# Reviewing an antibody interface with Hfq

An exposed phenylalanine on a β-strand marked the centre of this site on Hfq, an RNA-binding protein from an Alphaproteobacteria bacterium. The binder was an antibody Fv.

Target sequence: MKDSFQIHDAFLNACRKEKQQVTVFLVNGVKLQGVVSAFDGFAVLLRRSAQTQLVYKHSIATIVPAGSVDIFGKNTEDSAMSYEGDLQIA

Starting design: VH: EVQLVQSGAEVKKPGSSVKVSCKASGGTFGIYVLSWVRQAPGQGLEWMGGYFHLRATTNYAQKFQGRVTITADESTSTAYMELSSLRSEDTAVYYCARIEHYFSSGDDGQLIIKSYWGQGTLVTVSS VL: DIQMTQSPSSLSASVGDRVTITCRASQSVNDQLNWYQQKPGKAPKLLIYDASNLESGVPSRFSGSGSGTDFTLTISSLQPEDFATYYCQQDGDLPRTFGQGTKLEIK

Modelled complex:
């Protein structure tokens, strides 16, 4: 299963689980802020107040969380496959 | 801290072009956006276009699309704005402005924004 | 383009007064609204970013509030050095746009 690990998905999942405020810079320099509520292989849902934005991954230049994130967290209670999981048919 | 120094004032004839430089010194390693903003005599501020350093992308206000070109030379820390087909209404002070974004390495990951402006370059367009 | 409308266009006030300047966006910019101060012959200086955050070194008498389309800059106790023109500017969308400015004169 380790050959399907992708650091960008682990990072997004850590941000989602910890409900981190993130700053997202798009490739054109537009800045977005919010909390990652969901993501899949192509897109990220970013929630700010009552607004939800669908942001395509290919439009993202960088994502900066407000606090530390642990992308190699424990694999006991939390499913390591909580992101879309369709990339890993087990 | 960052300092921005622009090239000197210019007097131009209608129909010509002007290229204004903006040299950054003392820079830090923040994520930044550079903007070019002009101000005609007695008027407000007008955004012309920008440069996002992380992806080297440029964007222009529609009013200037086709007449303005923004470039950057990272090796000399200098950005340029070239405005072509000058008209008398292009007489203005032209500013470069750099918005730096710093992310604290502390537990709260605080975003800190610093804004740096050049001294302005007067471009006068007259016959 | 997102239009930014400031009110008032100018005002006069005395040292010690509380001053309020408003800015309205033609559509939501969330909290991506900045306030600049400009003195004659000088480049603009950032005061407030993202509606309510003071830039480093800006005196605490300045504050910003609002979200969506309606924003306010407040100077709680006006000082002589606050004579300037104030601009709001949105950076939630491209092109970035400025308000028309508010000239503050000290009596």
């Amino acid at each position: 299963m380790k050959d399907s690990f992708q650091i960008h998905d682990a990072f997004l999942n850590a941000c989602r689980k910890e409900k981190q405020q993130v700053t997202v810079f798009l490739v054109n320099g537009v800045k977005l802020q919010g909390v990652v509520s969901a993501f899949d292989g192509f897109a990220v849902l970013l929630r700010r107040s009552a607004q939800t934005q669908l942001v395509y991954k290919h439009s993202i230049a960088t994502i900066v969380p407000a606090g530390s994130v642990d992308i190699f967290g424990k694999n006991t209670e939390d499913s390591a496959m909580s992101y879309e999981g369709d990339l890993q048919i087990a | 801290e960052v300092q921005l120094v622009q090239s000197g004032a210019e007097v131009k004839k209608p129909g010509s072009s002007v290229k204004v430089s903006c040299k950054a010194s003392g820079g830090t390693f923040g994520i930044y956006v550079l903007s070019w903003v002009r101000q005609a005599p007695g008027q407000g501020l007008e955004w012309m276009g920008g440069y996002f350093h992380l992806r080297a992308t440029t964007n222009y206000a529609q009013k200037f699309q086709g007449r303005v070109t923004i470039t950057a030379d990272e090796s000399t820390s200098t950005a340029y704005m070239e405005l072509s087909s000058l008209r008398s209404e292009d007489t203005a002070v032209y500013y470069c402005a750099r918005i730096e974004h710093y992310f604290s390495s502390g537990d709260d990951g605080q975003l800190i924004i610093k804004s740096y402006w050049g001294q302005g370059t007067l471009v006068t367009v007259s016959s | 383009d997102i239009q930014m409308t400031q009110s008032p266009s100018s005002l006069s006030a005395s040292v010690g007064d509380r001053v309020t300047i408003t800015c309205r966006a033609s559509q939501s910019v969330n909290d991506q609204l900045n306030w600049y101060q400009q003195k004659p012959g000088k480049a603009p200086k950032l005061l407030i970013y993202d509606a309510s955050n003071l830039e480093s070194g800006v005196p605490s008498r300045f504050s910003g509030s609002g979200s969506g389309t309606d924003f306010t800059l407040t100077i709680s106790s006006l000082q002589p050095e606050d004579f300037a023109t104030y601009y709001c500017q949105q950076d939630g969308d491209l092109p970035r746009t400025f308000g028309q400015g508010t000239k503050l004169e000290i009596k």

Every structure and outcome here came from computation, not from an assay. Antibody residues are labelled HC (heavy chain) or LC (light chain) and numbered sequentially along each; unlabelled residues belong to Hfq.

Initially, HC Ile31, HC Phe52, HC His101 and HC Phe103 surrounded that phenylalanine, Phe25. CDR-H2 hydrogen-bonded to the backbone of Val27 and Asn28, while LC aspartates formed salt bridges with Lys31 and Arg48. Each variant was built from and compared with the working design, the best up to that point.

## HC Phe52→Trp / HC Gly109→Phe / LC Asn30→Arg

Incorporating these substitutions was predicted to reduce affinity sharply. HC Phe52 had nestled against Phe25, Ala61 and the turn from Val27 to Gly29. HC Gly109 had shared a backbone hydrogen bond with Ala66, and LC Asn30 had grazed Arg48. The variant could not be placed reliably on Hfq, leaving it unclear which larger side chain was responsible.

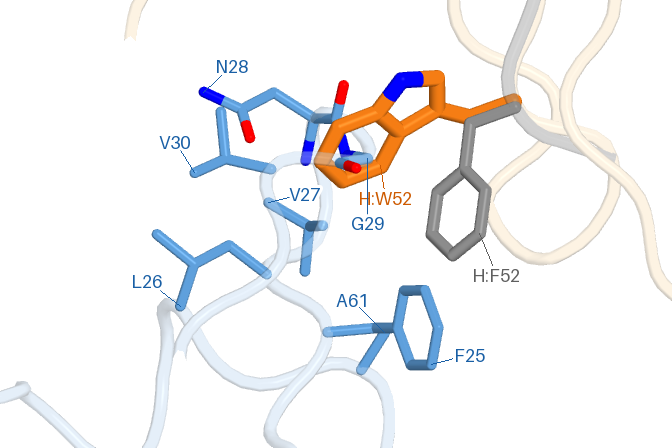
HC Phe52→Trp is overlaid on the earlier pose, with the old side chain gray, the new one orange, and Hfq residues including Phe25 and Val27 blue. In every panel, a dashed line is a polar contact in that particular model; some don't hold up in repeat predictions, and the text doesn't count them.

## HC Asn59→Leu

The HC Asn59→Leu variant was predicted to lose much of its affinity. The CDR-H2 asparagine had hydrogen-bonded to the Asn28 backbone, which a leucine side chain cannot do. That loss was a plausible cause, though no dependable pose emerged to confirm it.

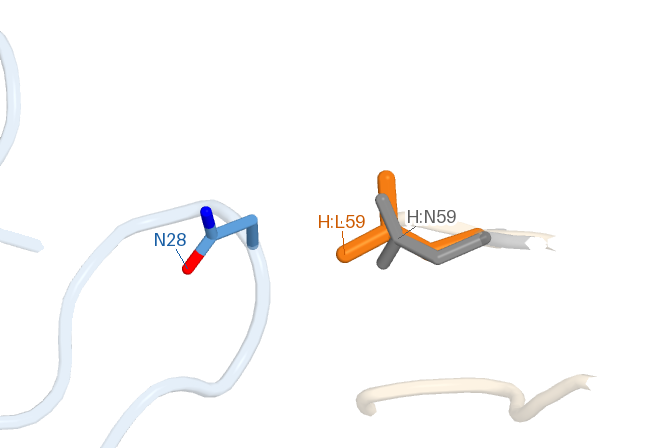
HC Asn59→Leu is superimposed on the earlier pose beside Asn28.

## HC Gly109→Arg / LC Asn30→Ile

Set against the working design, this variant was a stronger predicted binder, and both substitutions were kept. In CDR-H3, HC Arg109 preserved the backbone bond to Ala66, packed against that residue and added hydrogen bonds to the Pro65 and Gly67 backbones. In CDR-L1, LC Ile30 lay against Arg48, Gln51 and Gln53, whose methylene groups offer some nonpolar surface.

Elsewhere, HC Val33 met Gly29, HC His101 reached Lys31 and LC Ser28 hydrogen-bonded to Gln51, while HC Leu54 left Thr62. Neither substitution could be credited alone.

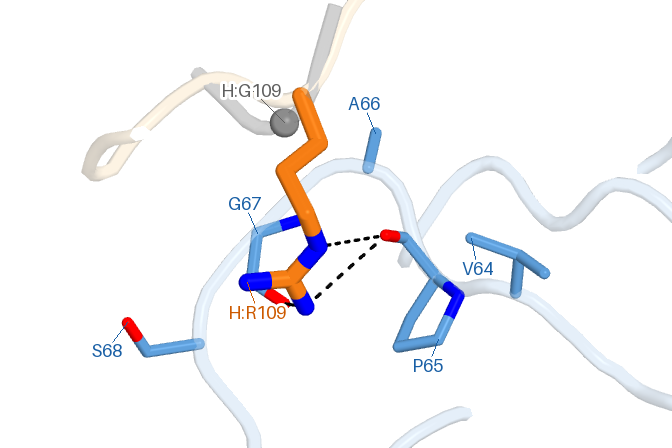
HC Gly109→Arg is shown with Pro65, Ala66 and Gly67.

## HC His101→Tyr

Within CDR-H3, HC His101→Tyr increased predicted affinity and was carried forward. Both rings contacted Phe25 and Lys31, and HC Phe52 lost its contact with Ala61, so no new partner explained the gain. The larger ring may have covered the phenylalanine and the lysine's aliphatic stem more fully.

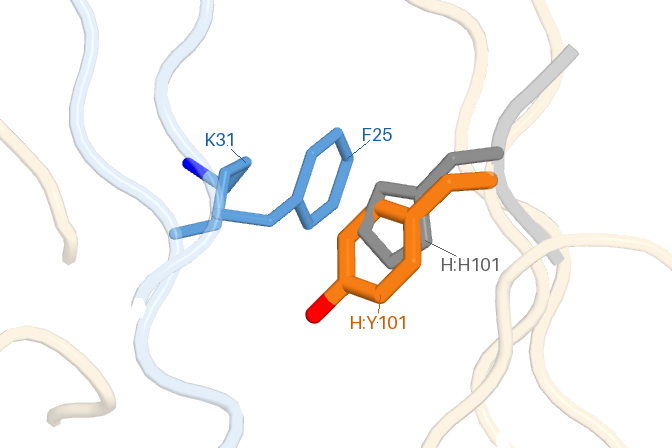
HC His101→Tyr is shown with Phe25 and Lys31.

## HC Arg55→Ala

Incorporating HC Arg55→Ala boosted modelled affinity, and it joined the working design. The CDR-H2 arginine had touched Val27 and Ala61; alanine retained only Val27. A methyl group perhaps suited this nonpolar patch better than a long, charged side chain, although the contacts alone did not show why.

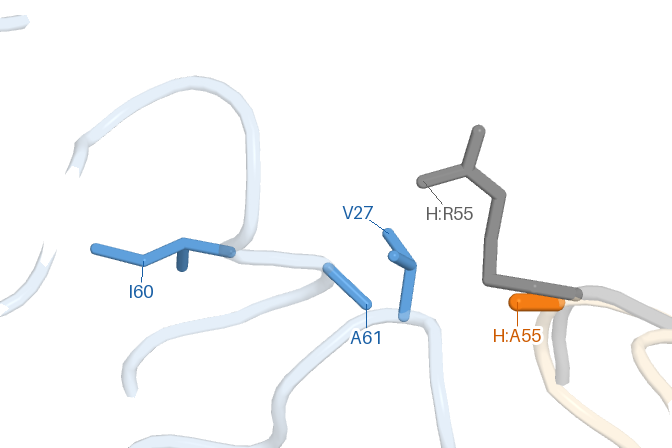
HC Arg55→Ala appears alongside Val27, Ile60 and Ala61.

## LC Gln32→Asn

The LC Gln32→Asn variant kept roughly the same predicted affinity and was not adopted. Glutamine had hydrogen-bonded to the Lys31 backbone, and the shorter amide still bonded to that residue, apparently an even trade.

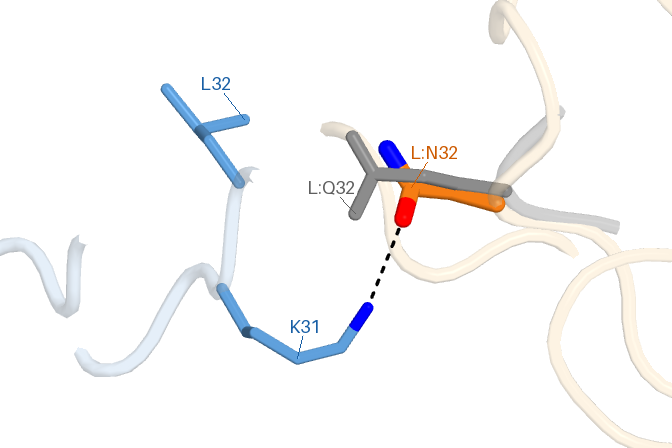
LC Gln32→Asn is shown with Lys31 and Leu32.

## LC Ile30→Asn / LC Gln32→Glu

Compared with the working design, this variant was a far weaker predicted binder. LC Asn30 only brushed Gln51 and Gln53, where isoleucine had packed against both and against Arg48. LC Glu32 exchanged the bond to the Lys31 backbone for a salt bridge, and HC Val33 lost Gly29. The ion pair seemingly failed to offset these losses, though the substitutions were not separated.

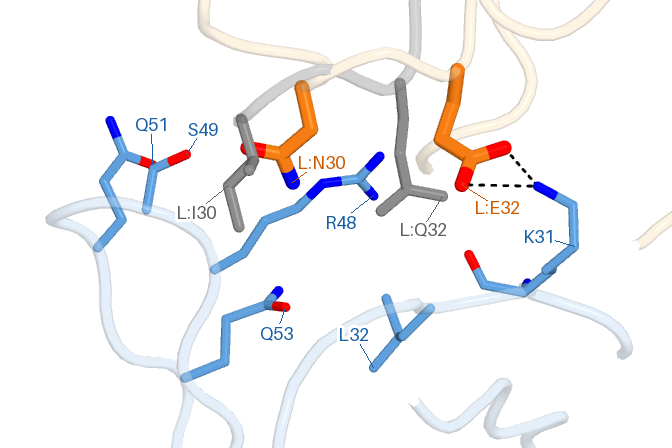
LC Ile30→Asn / LC Gln32→Glu is shown with Lys31, Arg48, Gln51 and Gln53.

## HC Asp107→Glu

Within CDR-H3, HC Asp107→Glu left computed affinity essentially unaltered, so aspartate stayed. Both acids merely skirted Ala66 and Gly67, and the extra methylene added only a glancing approach to Ser68.

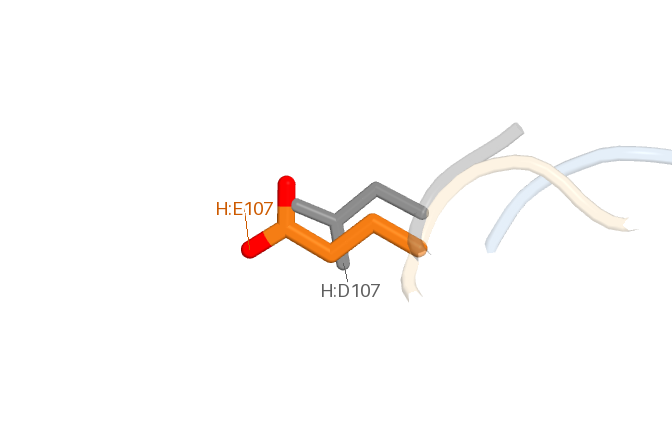
HC Asp107→Glu is shown with no Hfq residue near enough to draw.

## HC Ile31→Arg

Incorporating HC Ile31→Arg made little difference to predicted affinity, and isoleucine was retained. Arginine maintained this CDR-H1 position's packing against Phe25 and added a salt bridge to Asp86. The cost of desolvating and ordering the charged groups may have cancelled their attraction.

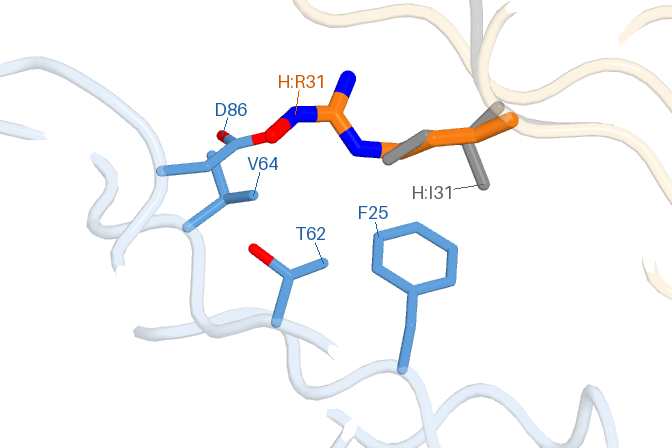
HC Ile31→Arg appears with Phe25, Thr62, Val64 and Asp86.

## HC Asn59→Leu

Built on the updated working design, the HC Asn59→Leu variant lost a great deal of predicted affinity. This time a pose was available: leucine rested against Asn28 without the hydrogen bond to its backbone. Nonpolar contact appeared to be a poor replacement for that polar interaction.

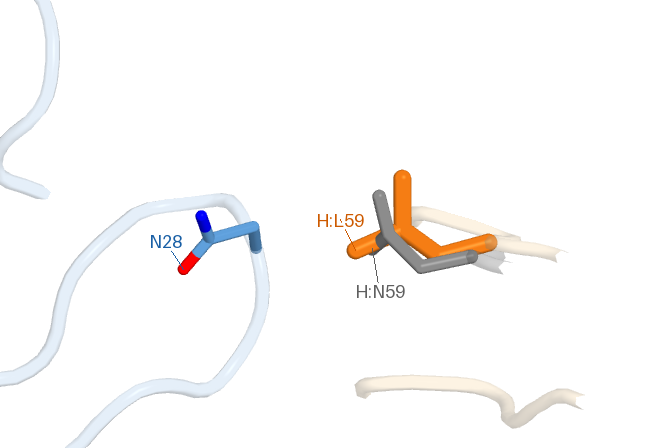
HC Asn59→Leu is shown beside Asn28.

## HC Arg109→Tyr

Set against the working design, the HC Arg109→Tyr variant was a weaker modelled binder. Tyrosine packed against Gln21, Pro65 and Ala66 and hydrogen-bonded to Thr23. However, the bonds to the backbone from Pro65 to Gly67 disappeared, as did the contact between HC Val33 and Gly29. Holding that backbone seemed more valuable than reaching new neighbours.

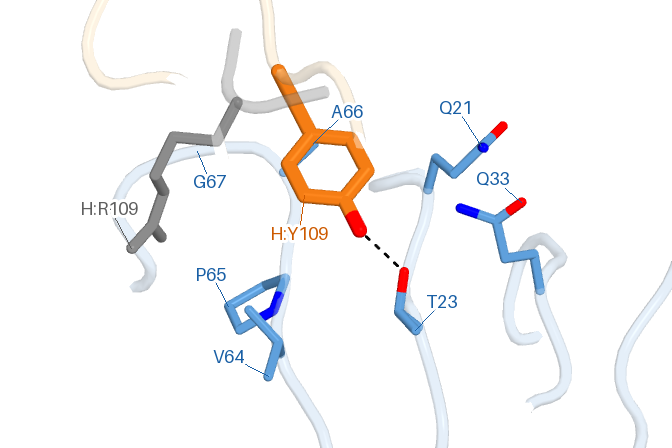
HC Arg109→Tyr is shown with Gln21, Thr23, Pro65 and Ala66.

## HC Arg109→Ile

At the same position, HC Arg109→Ile decreased predicted affinity. Isoleucine preserved both the packing and the backbone bond with Ala66, but could not hydrogen-bond to Pro65 or Gly67. This suggested that arginine's long reach and polar tip contributed beyond simple bulk.

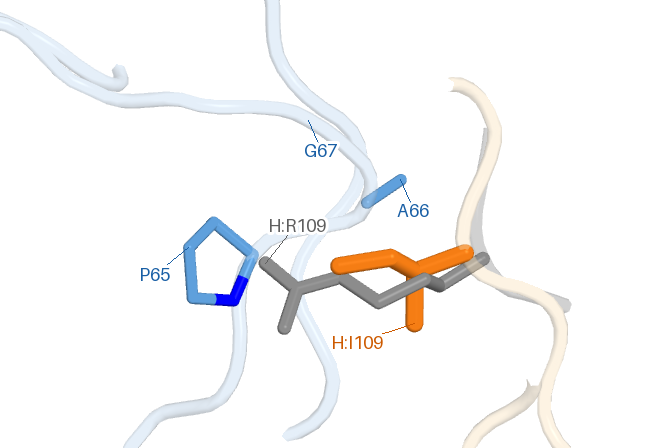
HC Arg109→Ile appears beside Pro65, Ala66 and Gly67.

## HC Phe52→Trp / HC Tyr101→Trp / LC Arg96→Ser

Incorporating these substitutions greatly reduced predicted affinity, and no trustworthy pose resulted. The original aromatic residues had both bordered Phe25, while LC Arg96 in CDR-L3 had hydrogen-bonded to the Gly29 backbone. Crowding by the indoles or loss of that bond could have been responsible. Both variants containing HC Trp52 fared badly, but neither isolated it.

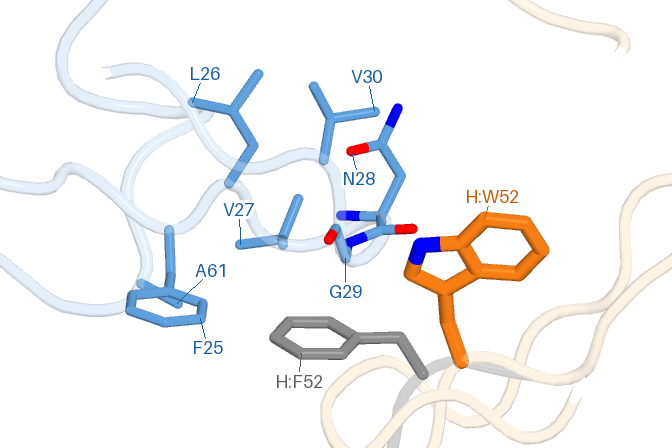
HC Phe52→Trp is overlaid on the earlier pose with Phe25 through Val30 and Ala61.

## HC Asp107→Ser

The HC Asp107→Ser variant had about the same expected affinity as the working design and was set aside. Serine, like aspartate, scarcely reached Ala66 and Gly67. Together with the glutamate result, this implied that neither charge nor length mattered much here.

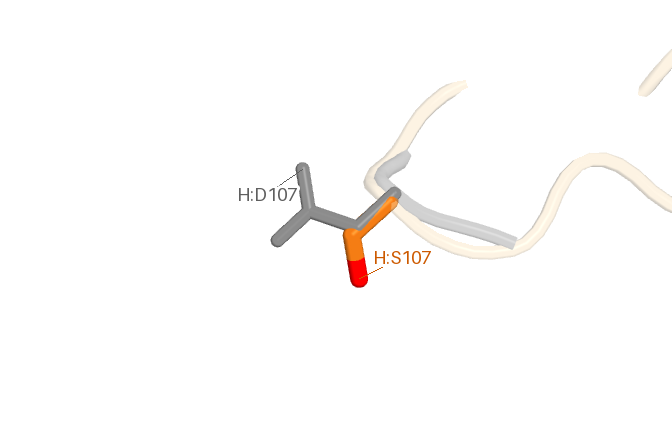
HC Asp107→Ser is shown without any Hfq residue in drawing range.

## HC Arg109→Gly / LC Ile30→Asn

Relative to the working design, this double reversion was a much weaker predicted binder. HC Gly109 gave up the hydrogen bonds from Pro65 to Gly67 and hardly met Ala66. LC Asn30 kept only a trace of contact with Gln51, and HC Val33 left Gly29. The result supported the pair's value without apportioning it.

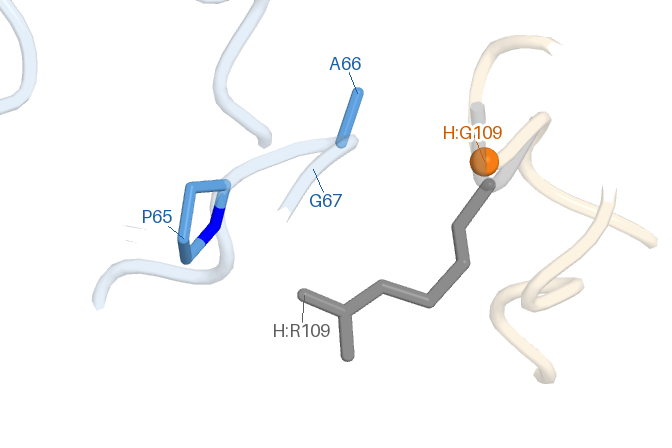
HC Arg109→Gly is shown with Pro65, Ala66 and Gly67.

## HC Tyr101→Val

Within CDR-H3, HC Tyr101→Val decreased computed affinity steeply. Valine still touched Phe25 but no longer reached Lys31. HC Leu111 also lost Lys31, and HC Val33 lost Gly29. A ring spanning Phe25 and Lys31 therefore seemed to support the surrounding interface as well.

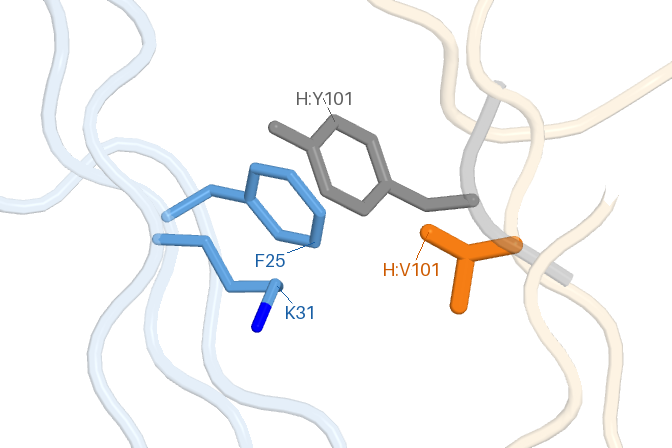
HC Tyr101→Val appears with Phe25 and Lys31.

## HC Phe29→Ser / HC Phe103→Gln / LC Gly92→Ala

Incorporating these substitutions boosted predicted affinity, and all were kept. HC Phe103 had packed against Thr23, Phe25 and Val64. Glutamine instead hydrogen-bonded to the Pro65 backbone, leaned on Leu87 and paired its own backbone with those of Gln88 and Ala90 in the C-terminal tail. HC Tyr102 gained contact with Gln88 and Ala90, and HC Ile112 with Ala90, while HC Arg109 released Pro65.

HC Ser29 just grazed Gln88, where phenylalanine had made no consistent contact. LC Ala92 brushed Val30, as glycine had brushed Val30 and Leu32. Engaging the tail was a plausible source of the gain, but no single substitution could claim it.

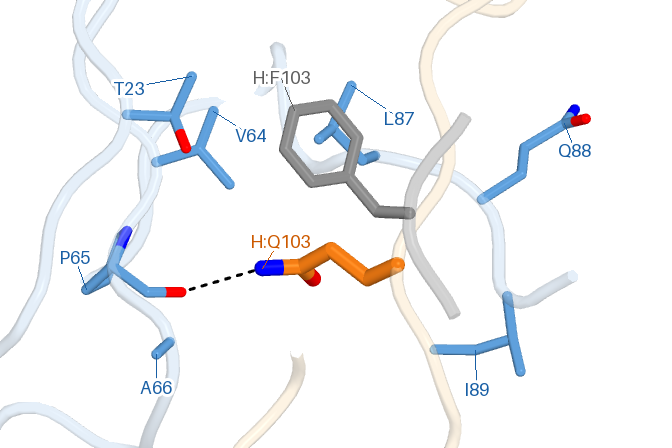
HC Phe103→Gln is shown with Thr23, Val64, Pro65, Leu87 and Gln88.

## The resulting design

That variant was the best overall, with a confidently modelled interface and far better predicted binding than the start. It carried HC Phe29→Ser / HC Arg55→Ala / HC His101→Tyr / HC Phe103→Gln / HC Gly109→Arg / LC Asn30→Ile / LC Gly92→Ala.

Final sequence: VH: EVQLVQSGAEVKKPGSSVKVSCKASGGTSGIYVLSWVRQAPGQGLEWMGGYFHLAATTNYAQKFQGRVTITADESTSTAYMELSSLRSEDTAVYYCARIEYYQSSGDDRQLIIKSYWGQGTLVTVSS VL: DIQMTQSPSSLSASVGDRVTITCRASQSVIDQLNWYQQKPGKAPKLLIYDASNLESGVPSRFSGSGSGTDFTLTISSLQPEDFATYYCQQDADLPRTFGQGTKLEIK

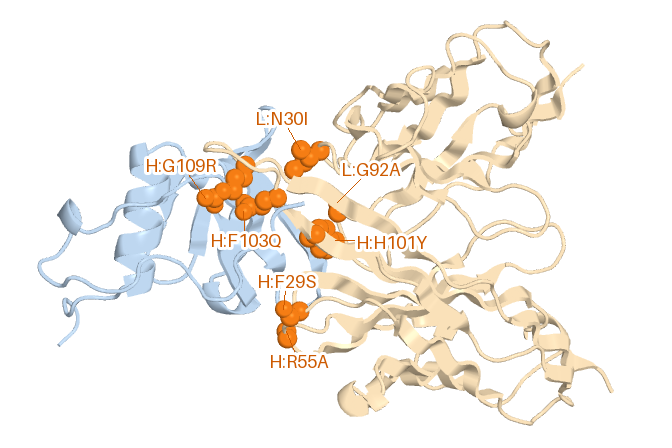
The whole complex is shown with Hfq pale blue, the antibody pale orange and side chains differing from the start as orange spheres.

## What Hfq wants from a binder

The predictions favored aromatic packing around Phe25, with phenylalanine at HC 52 and a tyrosine at HC 101 that also reached Lys31. Around that core, they favored polar side chains bonding to exposed target backbone: asparagine at HC 59 for Asn28, and arginine at HC 109 for the stretch around Ala66. Alanine suited HC 55 beside Val27. Isoleucine at LC 30, against Arg48, Gln51 and Gln53, and glutamine at HC 103, beside the tail, were favored too, though tested only in combinations.

The predictions argued against leucine at HC 59, valine at HC 101, tyrosine or isoleucine at HC 109 and, less certainly, tryptophan at HC 52. HC 31 tolerated arginine, LC 32 asparagine, and HC 107 glutamate or serine, all without benefit. Neither variant that added a salt bridge improved predicted affinity, so the modelled preference was for close packing and hydrogen bonds to Hfq's backbone.